# Mutating a minibinder against a bacterial cupin

The target is a bacterial cupin.

Target sequence: MKTRRFFVKSEDVETLAFKWGSFKVTCSPEVNGASGFSAGIVEMQPDGGHDRHNHPGAEEIIYVLAGEGEQMVEDEDGNPVVSAVTAGCTIYVPESRYHYTVNTGKEPMRVFVVYSPAGSERELRKLPDCRIVPAGPAAR

Starting binder sequence: MKEELKKVKKALEEIARALYLDSYFFQKYLEKKFGDNEFYKEIFEAYNEGIKKVVRALRKIIFALEDLMK

The predicted pose of the binder on its target:
């Protein structure tokens, strides 16, 4: 559909559900035909987050939509750089760089993530604890 | 009283951050030491789950302090 190619609503896409939170891919080759990047919304429950990981060959932008957290990104020498992050913060993760995000607040933390090139989002779908909730109303 | 509670809260936040960083350094050490042999991943995952439980307990205390400071 041409409208969904350009405008994607959260109810239009599946949810990748985890104990720590959820991920909705809202822009990708599979979702809407995007070719150069993928993007989506991550929600992290309190004390949840994504442990230390990287995205081989990909840069990442993380933009904090709501909540508060701590973000680590490894610098050029492999040393951790840690900062508190809140809504309005842009986090840049250079290509392949190890990082982690922790929700340090009482409420769900929501972030918008972009991967370039597309592909990193597929690895989360493969995780054994990933539960796929079809598009539509939130899971029970 | 609020100022003393803020100091305790900040100290707890620093402890929680230090625990996450300690787990991070342990992971890096294991990866450096054992490289291609991935048996260490199960050991680290068990350790990290323990660290996460302690941090969750610290977060509960931090949130209780926040409620007292309202």
């Amino acid at each position: 559909m041409k409208t969904r190619r350009f405008f994607v609503k959260s109810e239009d896409v599946e949810t990748l559900a985890f104990k720590w939170g959820s991920f909705k891919v809202t822009c990708s080759p599979e979702v809407n035909g995007a070719s150069g990047f993928s993007a989506g919304i991550v929600e992290m429950q309190p004390d949840g987050g994504h442990d230390r990981h990287n995205h081989p060959g990909a840069e990442e932008i993380i933009y904090v939509l709501a909540g508060e957290g701590e973000q680590m990104v490894e610098d050029e020498d492999g040393n951790p750089v840690v900062s508190a992050v809140t809504a309005g913060c842009t986090i840049y993760v250079p290509e392949s760089r190890y990082h982690y995000t922790v929700n340090t607040g009482k409420e769900p933390m929501r972030v918008f993530v972009v991967y370039s090139p597309a592909g990193s989002e597929r690895e989360l779908r493969k995780l054994p604890d990933c539960r796929i909730v079809p598009a539509g109303p939130a899971a029970r | 009283m609020k100022e003393e509670l803020k100091k305790v809260k900040k100290a707890l936040e620093e402890i929680a951050r230090a625990l996450y960083l300690d787990s991070y350094f342990f992971q890096k050490y294991l990866e450096k030491k054992f490289g291609d042999n991935e048996f260490y991943k199960e050991i680290f995952e068990a350790y990290n789950e323990g660290i996460k439980k302690v941090v969750r307990a610290l977060r509960k205390i931090i949130f209780a302090l926040e409620d007292l400071m309202k």

All structures and binding effects here are computed, and confirming them would take experiments.

## Tyr24→Trp + Lys28→Tyr + Arg59→Leu

Suppose the binder carried Tyr24→Trp + Lys28→Tyr + Arg59→Leu. Would it bind more poorly?

Prediction: Yes, more poorly. Originally, Tyr24 and Lys28 on helix 1 both touch target Arg52 and Gly78, while Arg59 on helix 2 salt-bridges target Asp47. The variant cannot be placed reliably, and no single mutation can be blamed. The starting design remains the template.

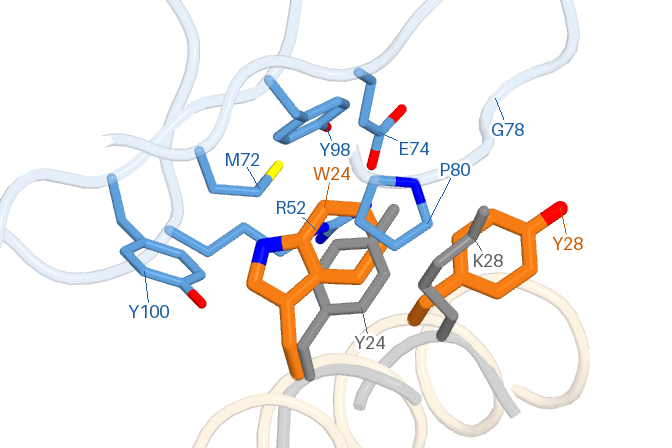
Tyr24→Trp and Lys28→Tyr overlaid on the earlier pose near target Arg52, Glu74 and Gly78, with old side chains gray, new ones orange and target residues blue. Dashes in these pictures mark polar contacts in a single prediction; some don't hold up in repeat predictions, and the text doesn't count them.

## Tyr24→Val

Could Tyr24→Val weaken the interaction?

Prediction: Unlikely; it should strengthen it. Valine gives up tyrosine's hydrogen bonds to target Glu74 and Gly78, but keeps Arg52 and Met72 and reaches Tyr100. Its smaller size may make room for binder Lys28, which now salt-bridges Glu74. This variant becomes the template.

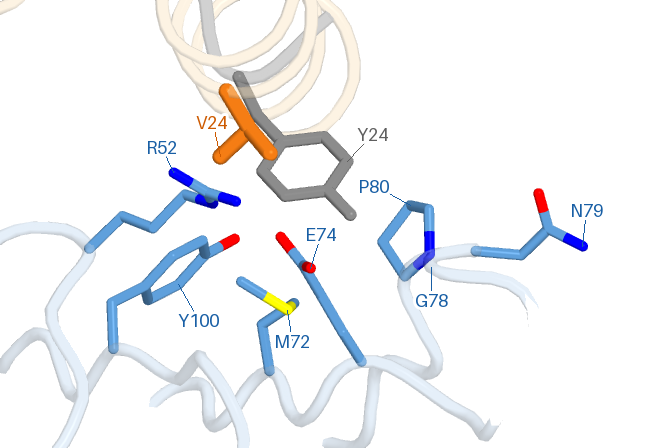
Tyr24→Val among target Arg52, Met72, Glu74 and Tyr100.

## Phe63→Tyr

Does Phe63→Tyr make the binder stick better?

Prediction: No, it makes binding worse. Phenylalanine on helix 2 rests against the target loop at Gly105 and Lys106. Tyrosine yields no dependable pose, so contacts cannot explain the hydroxyl's cost. The template stands.

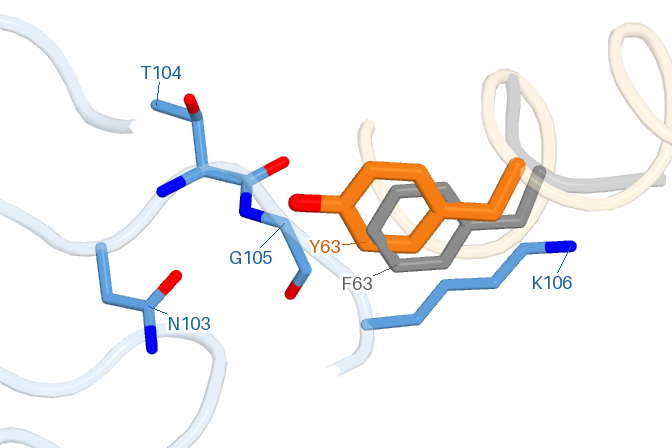
Phe63→Tyr overlaid on the earlier pose beside target Gly105 and Lys106.

## Lys28→Arg + Glu31→Thr + Arg59→His

Does Lys28→Arg + Glu31→Thr + Arg59→His leave affinity intact?

Prediction: Yes, roughly intact. The binder sits differently, losing salt bridges to target Glu74, Arg52 and Asp47. Arg28 lies near the like-charged target Arg52, Thr31 makes no lasting contact, and His59 meets target Glu70 and Val82. The new pose may compensate, but the template stays.

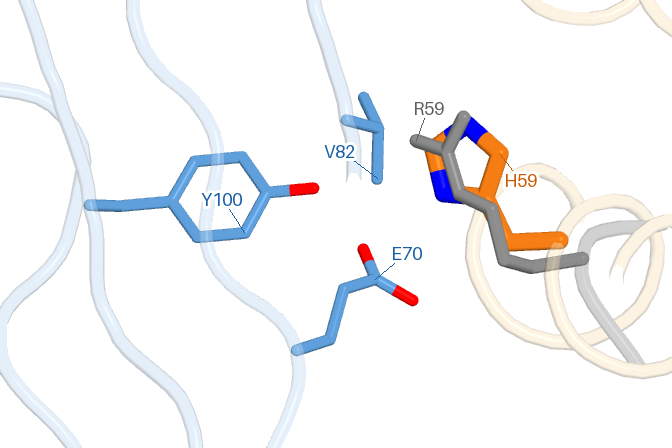
Arg59→His near target Glu70 and Val82, with the old binder overlaid on the new pose.

## Val24→Thr

How does Val24→Thr alter recognition of the target?

Prediction: Recognition worsens. Threonine keeps target Arg52 and Tyr100 but loses Met72, and binder Lys28 stops packing against target Glu74. With size nearly unchanged, the hydroxyl probably suits this partly nonpolar patch less than a methyl does. Valine stays.

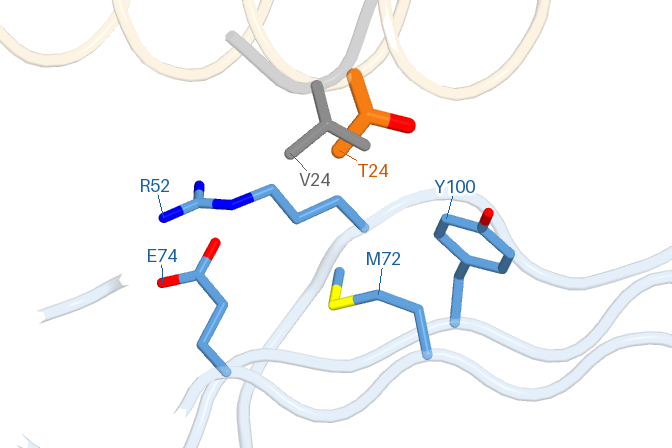
Val24→Thr beside target Arg52, Met72 and Tyr100.

## Lys28→Gln

What does Lys28→Gln do to the strength of the complex?

Prediction: It strengthens it. Glutamine swaps the salt bridge to target Glu74 for a hydrogen bond and still bonds to the Gly78 backbone. A neutral amide may serve both without bringing positive charge near target Arg52. The template now includes Gln28.

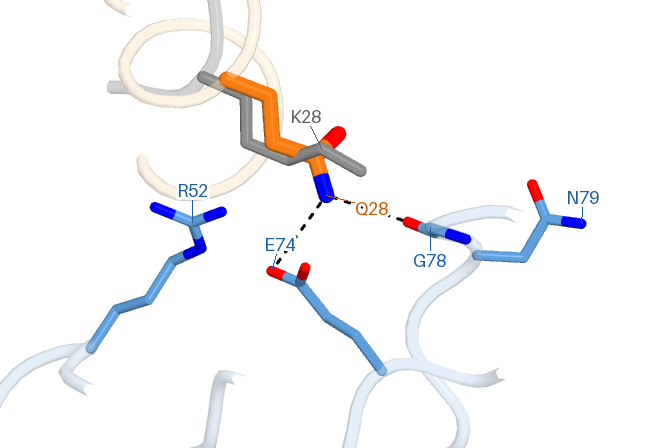
Lys28→Gln near target Arg52, Glu74 and Gly78.

## Lys52→Asn

Suppose Lys52→Asn were present. Would this be a poorer binder?

Prediction: Yes, a far poorer one. Binder Lys52 on helix 2 lies against target Asp51 and salt-bridges it. The variant has no trustworthy pose, perhaps because asparagine is short and uncharged. Lysine stays.

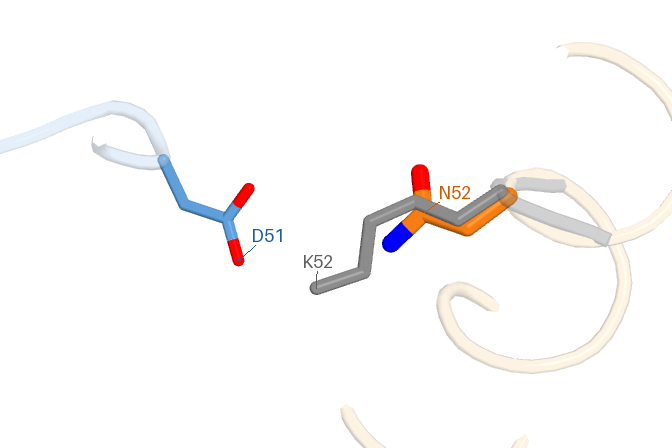
Lys52→Asn overlaid on the earlier pose beside target Asp51.

## Val24→Glu

Could Val24→Glu weaken the interaction?

Prediction: Yes, it likely weakens it greatly. Glutamate bonds to the target's Arg52 backbone but leaves Met72 and approaches Asp51, which probably repels it. Binder Gln28 also loses its hydrogen bonds, and Glu31 its salt bridge. The template keeps valine.

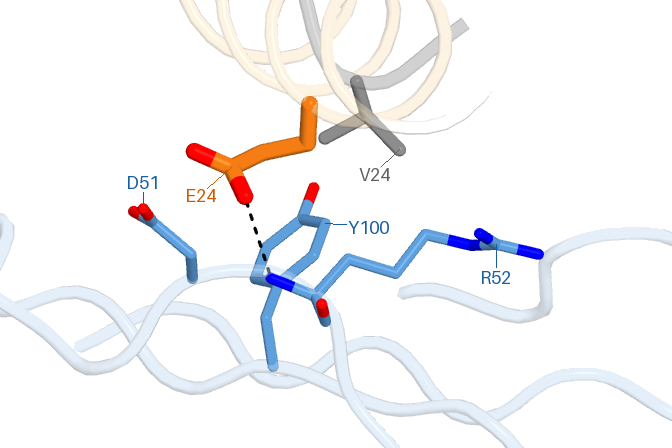
Val24→Glu near target Asp51, Arg52 and Tyr100, with the old binder overlaid on the new pose.

## Tyr20→Met

Does Tyr20→Met help the binder hold on?

Prediction: Yes, it improves binding. Tyrosine on helix 1 touches target Tyr100 and Val102, whereas methionine keeps only Tyr100. A flexible nonpolar chain may fit that ring better, though the contacts alone do not explain the gain. Met20 joins the template.

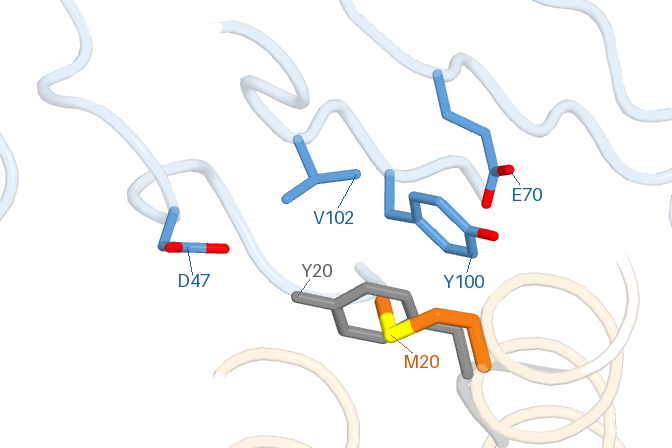
Tyr20→Met beside target Tyr100 and Val102.

## Arg17→Thr

Does Arg17→Thr leave affinity intact?

Prediction: Yes, it is intact. Arginine on helix 1 salt-bridges target Glu70 and touches Val82. Threonine lets go of Val82 and hydrogen-bonds to Glu70, suggesting that charge is optional here. The template is unchanged.

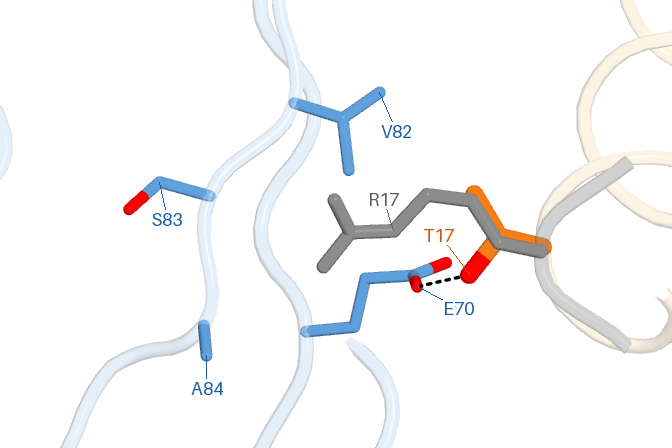
Arg17→Thr near target Glu70 and Val82.

## Arg56→Lys

How does Arg56→Lys alter recognition?

Prediction: Recognition is essentially unchanged. Both long, positive side chains lean from helix 2 onto target Asp47, so they appear interchangeable. The template keeps arginine.

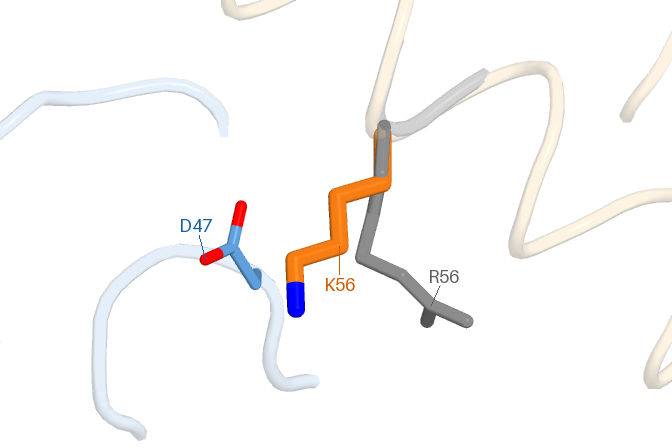
Arg56→Lys beside target Asp47.

## Phe63→Arg

What does Phe63→Arg do to the strength of the complex?

Prediction: Nothing notable. Arginine still touches target Lys106, and adds a salt bridge to Asp47 and a hydrogen bond to the Gly105 backbone. These may only offset losing the ring and shedding water. The template stands.

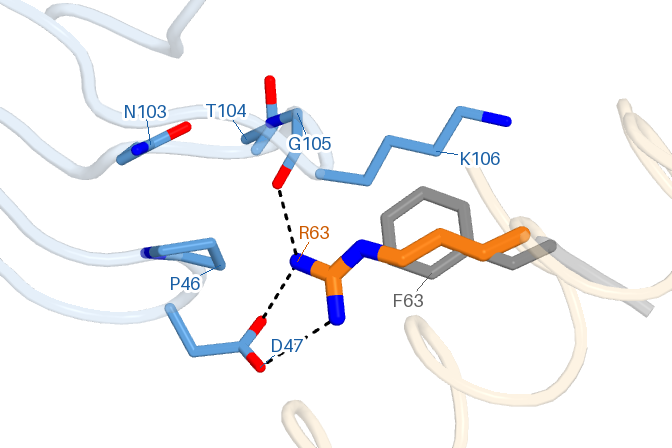
Phe63→Arg near target Asp47, Gly105 and Lys106.

## Gln27→Ile + Lys52→Arg + Phe63→Leu

Suppose Gln27→Ile + Lys52→Arg + Phe63→Leu were present. Would binding suffer?

Prediction: Yes, it would. Ile27 settles against target Arg52, which glutamine only grazed. The binder's new Arg52 keeps the bridge to target Asp51, and Leu63 retains phenylalanine's partners. Binder Arg59 loses its bridge to target Asp47, which may matter, but the mutations' effects cannot be separated. None is kept.

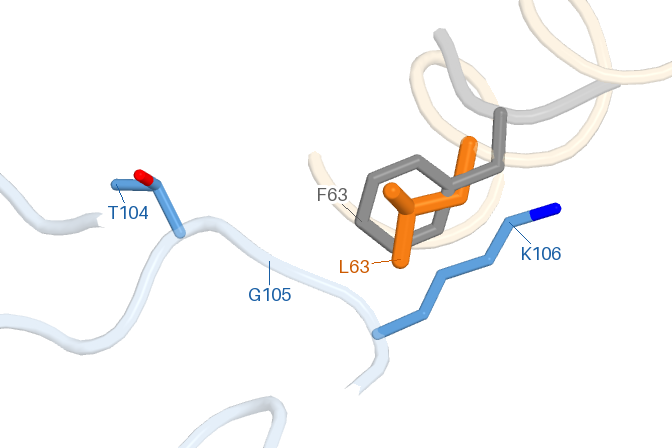
Phe63→Leu beside target Gly105 and Lys106.

## Glu31→Ile

Could Glu31→Ile weaken the interaction?

Prediction: Yes, it likely does. Glutamate on helix 1 salt-bridges target Arg52, while isoleucine finds no stable partner. The bridge seems useful in this pose; Thr31 was tolerated only alongside other mutations and a different pose. Glutamate stays.

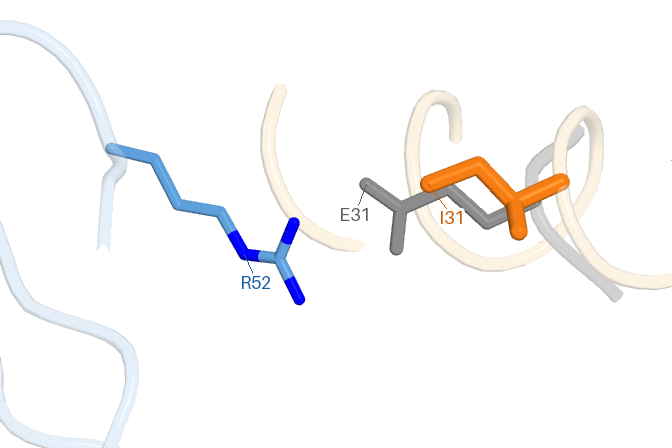
Glu31→Ile near target Arg52.

## Lys52→Tyr

Does Lys52→Tyr make the binder stick better?

Prediction: No, it makes binding worse. Tyrosine reaches target Asp51 and hydrogen-bonds to it, but the salt bridge is gone. Together with the asparagine result, this suggests that positive charge matters here. The template keeps lysine.

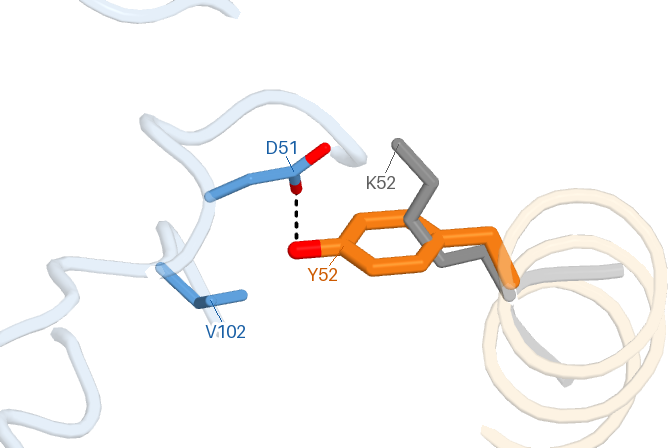
Lys52→Tyr near target Asp51 and Val102.

## Arg17→Thr + Phe25→Tyr + Phe63→His

Does Arg17→Thr + Phe25→Tyr + Phe63→His leave affinity where it was?

Prediction: No, affinity increases. Thr17 again hydrogen-bonds to target Glu70, and Tyr25 rests on target Pro80 as phenylalanine did. His63 keeps target Gly105 and Lys106 and adds a hydrogen bond to the Thr104 backbone. Thr17 alone made little difference, so the gain may involve the other mutations or the combination. All three enter the template.

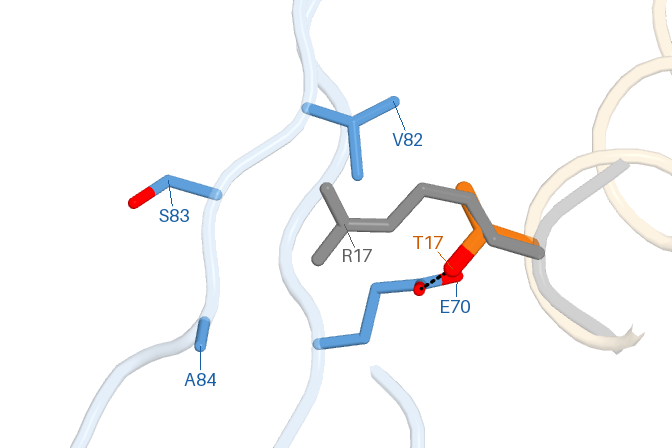
Arg17→Thr beside target Glu70 and Val82.

## Ala11→Ser

How does Ala11→Ser alter recognition?

Prediction: Recognition is about the same. Neither side chain at this helix 1 position makes lasting contact with the target, which probably explains why. Alanine stays.

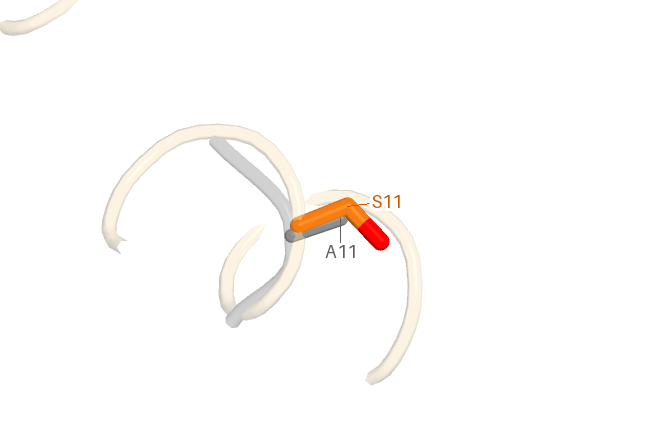
Ala11→Ser, with no target residue close enough to draw.

## What the predictions favor

The best design carries Arg17→Thr + Tyr20→Met + Tyr24→Val + Phe25→Tyr + Lys28→Gln + Phe63→His. It has a confidently modelled interface and is predicted to bind far better than the starting design.

Final binder sequence: MKEELKKVKKALEEIATALMLDSVYFQQYLEKKFGDNEFYKEIFEAYNEGIKKVVRALRKIIHALEDLMK

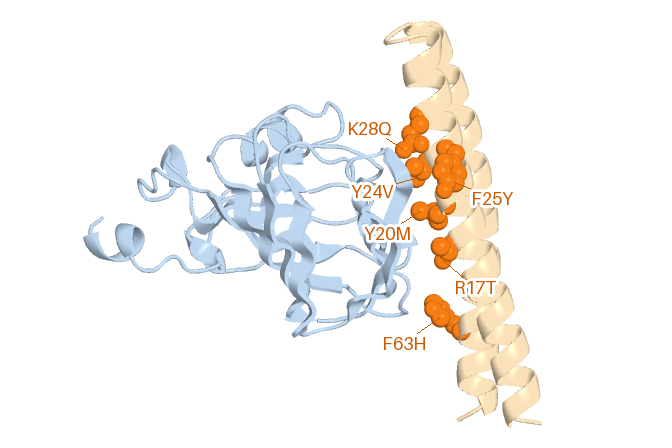
The final complex, with the target pale blue, the binder pale orange and side chains that differ from the start as orange spheres.

On binder helix 1, the predictions favor nonpolar packing with polar contacts alongside. Position 24 wants a small nonpolar side chain against target Met72 and Tyr100, and position 20 prefers methionine to tyrosine. Leu21 and an aromatic ring at 25 cover target Pro80. Position 28 favors a neutral amide for target Glu74 and Gly78, and 31 an acid for target Arg52. Either threonine or arginine at 17 serves target Glu70.

On helix 2, the predictions favor lysine at 52 for target Asp51 and accept either lysine or arginine at 56. The best design also retains salt bridges from Arg59 to target Asp47 and from Asp67 to target Lys106, though neither position was tested alone. Phenylalanine, arginine or histidine at 63 can sit against the target's Gly105 loop.

The modelled results argue against polar or acidic side chains at 24, uncharged ones at 52, isoleucine at 31 and tyrosine at 63.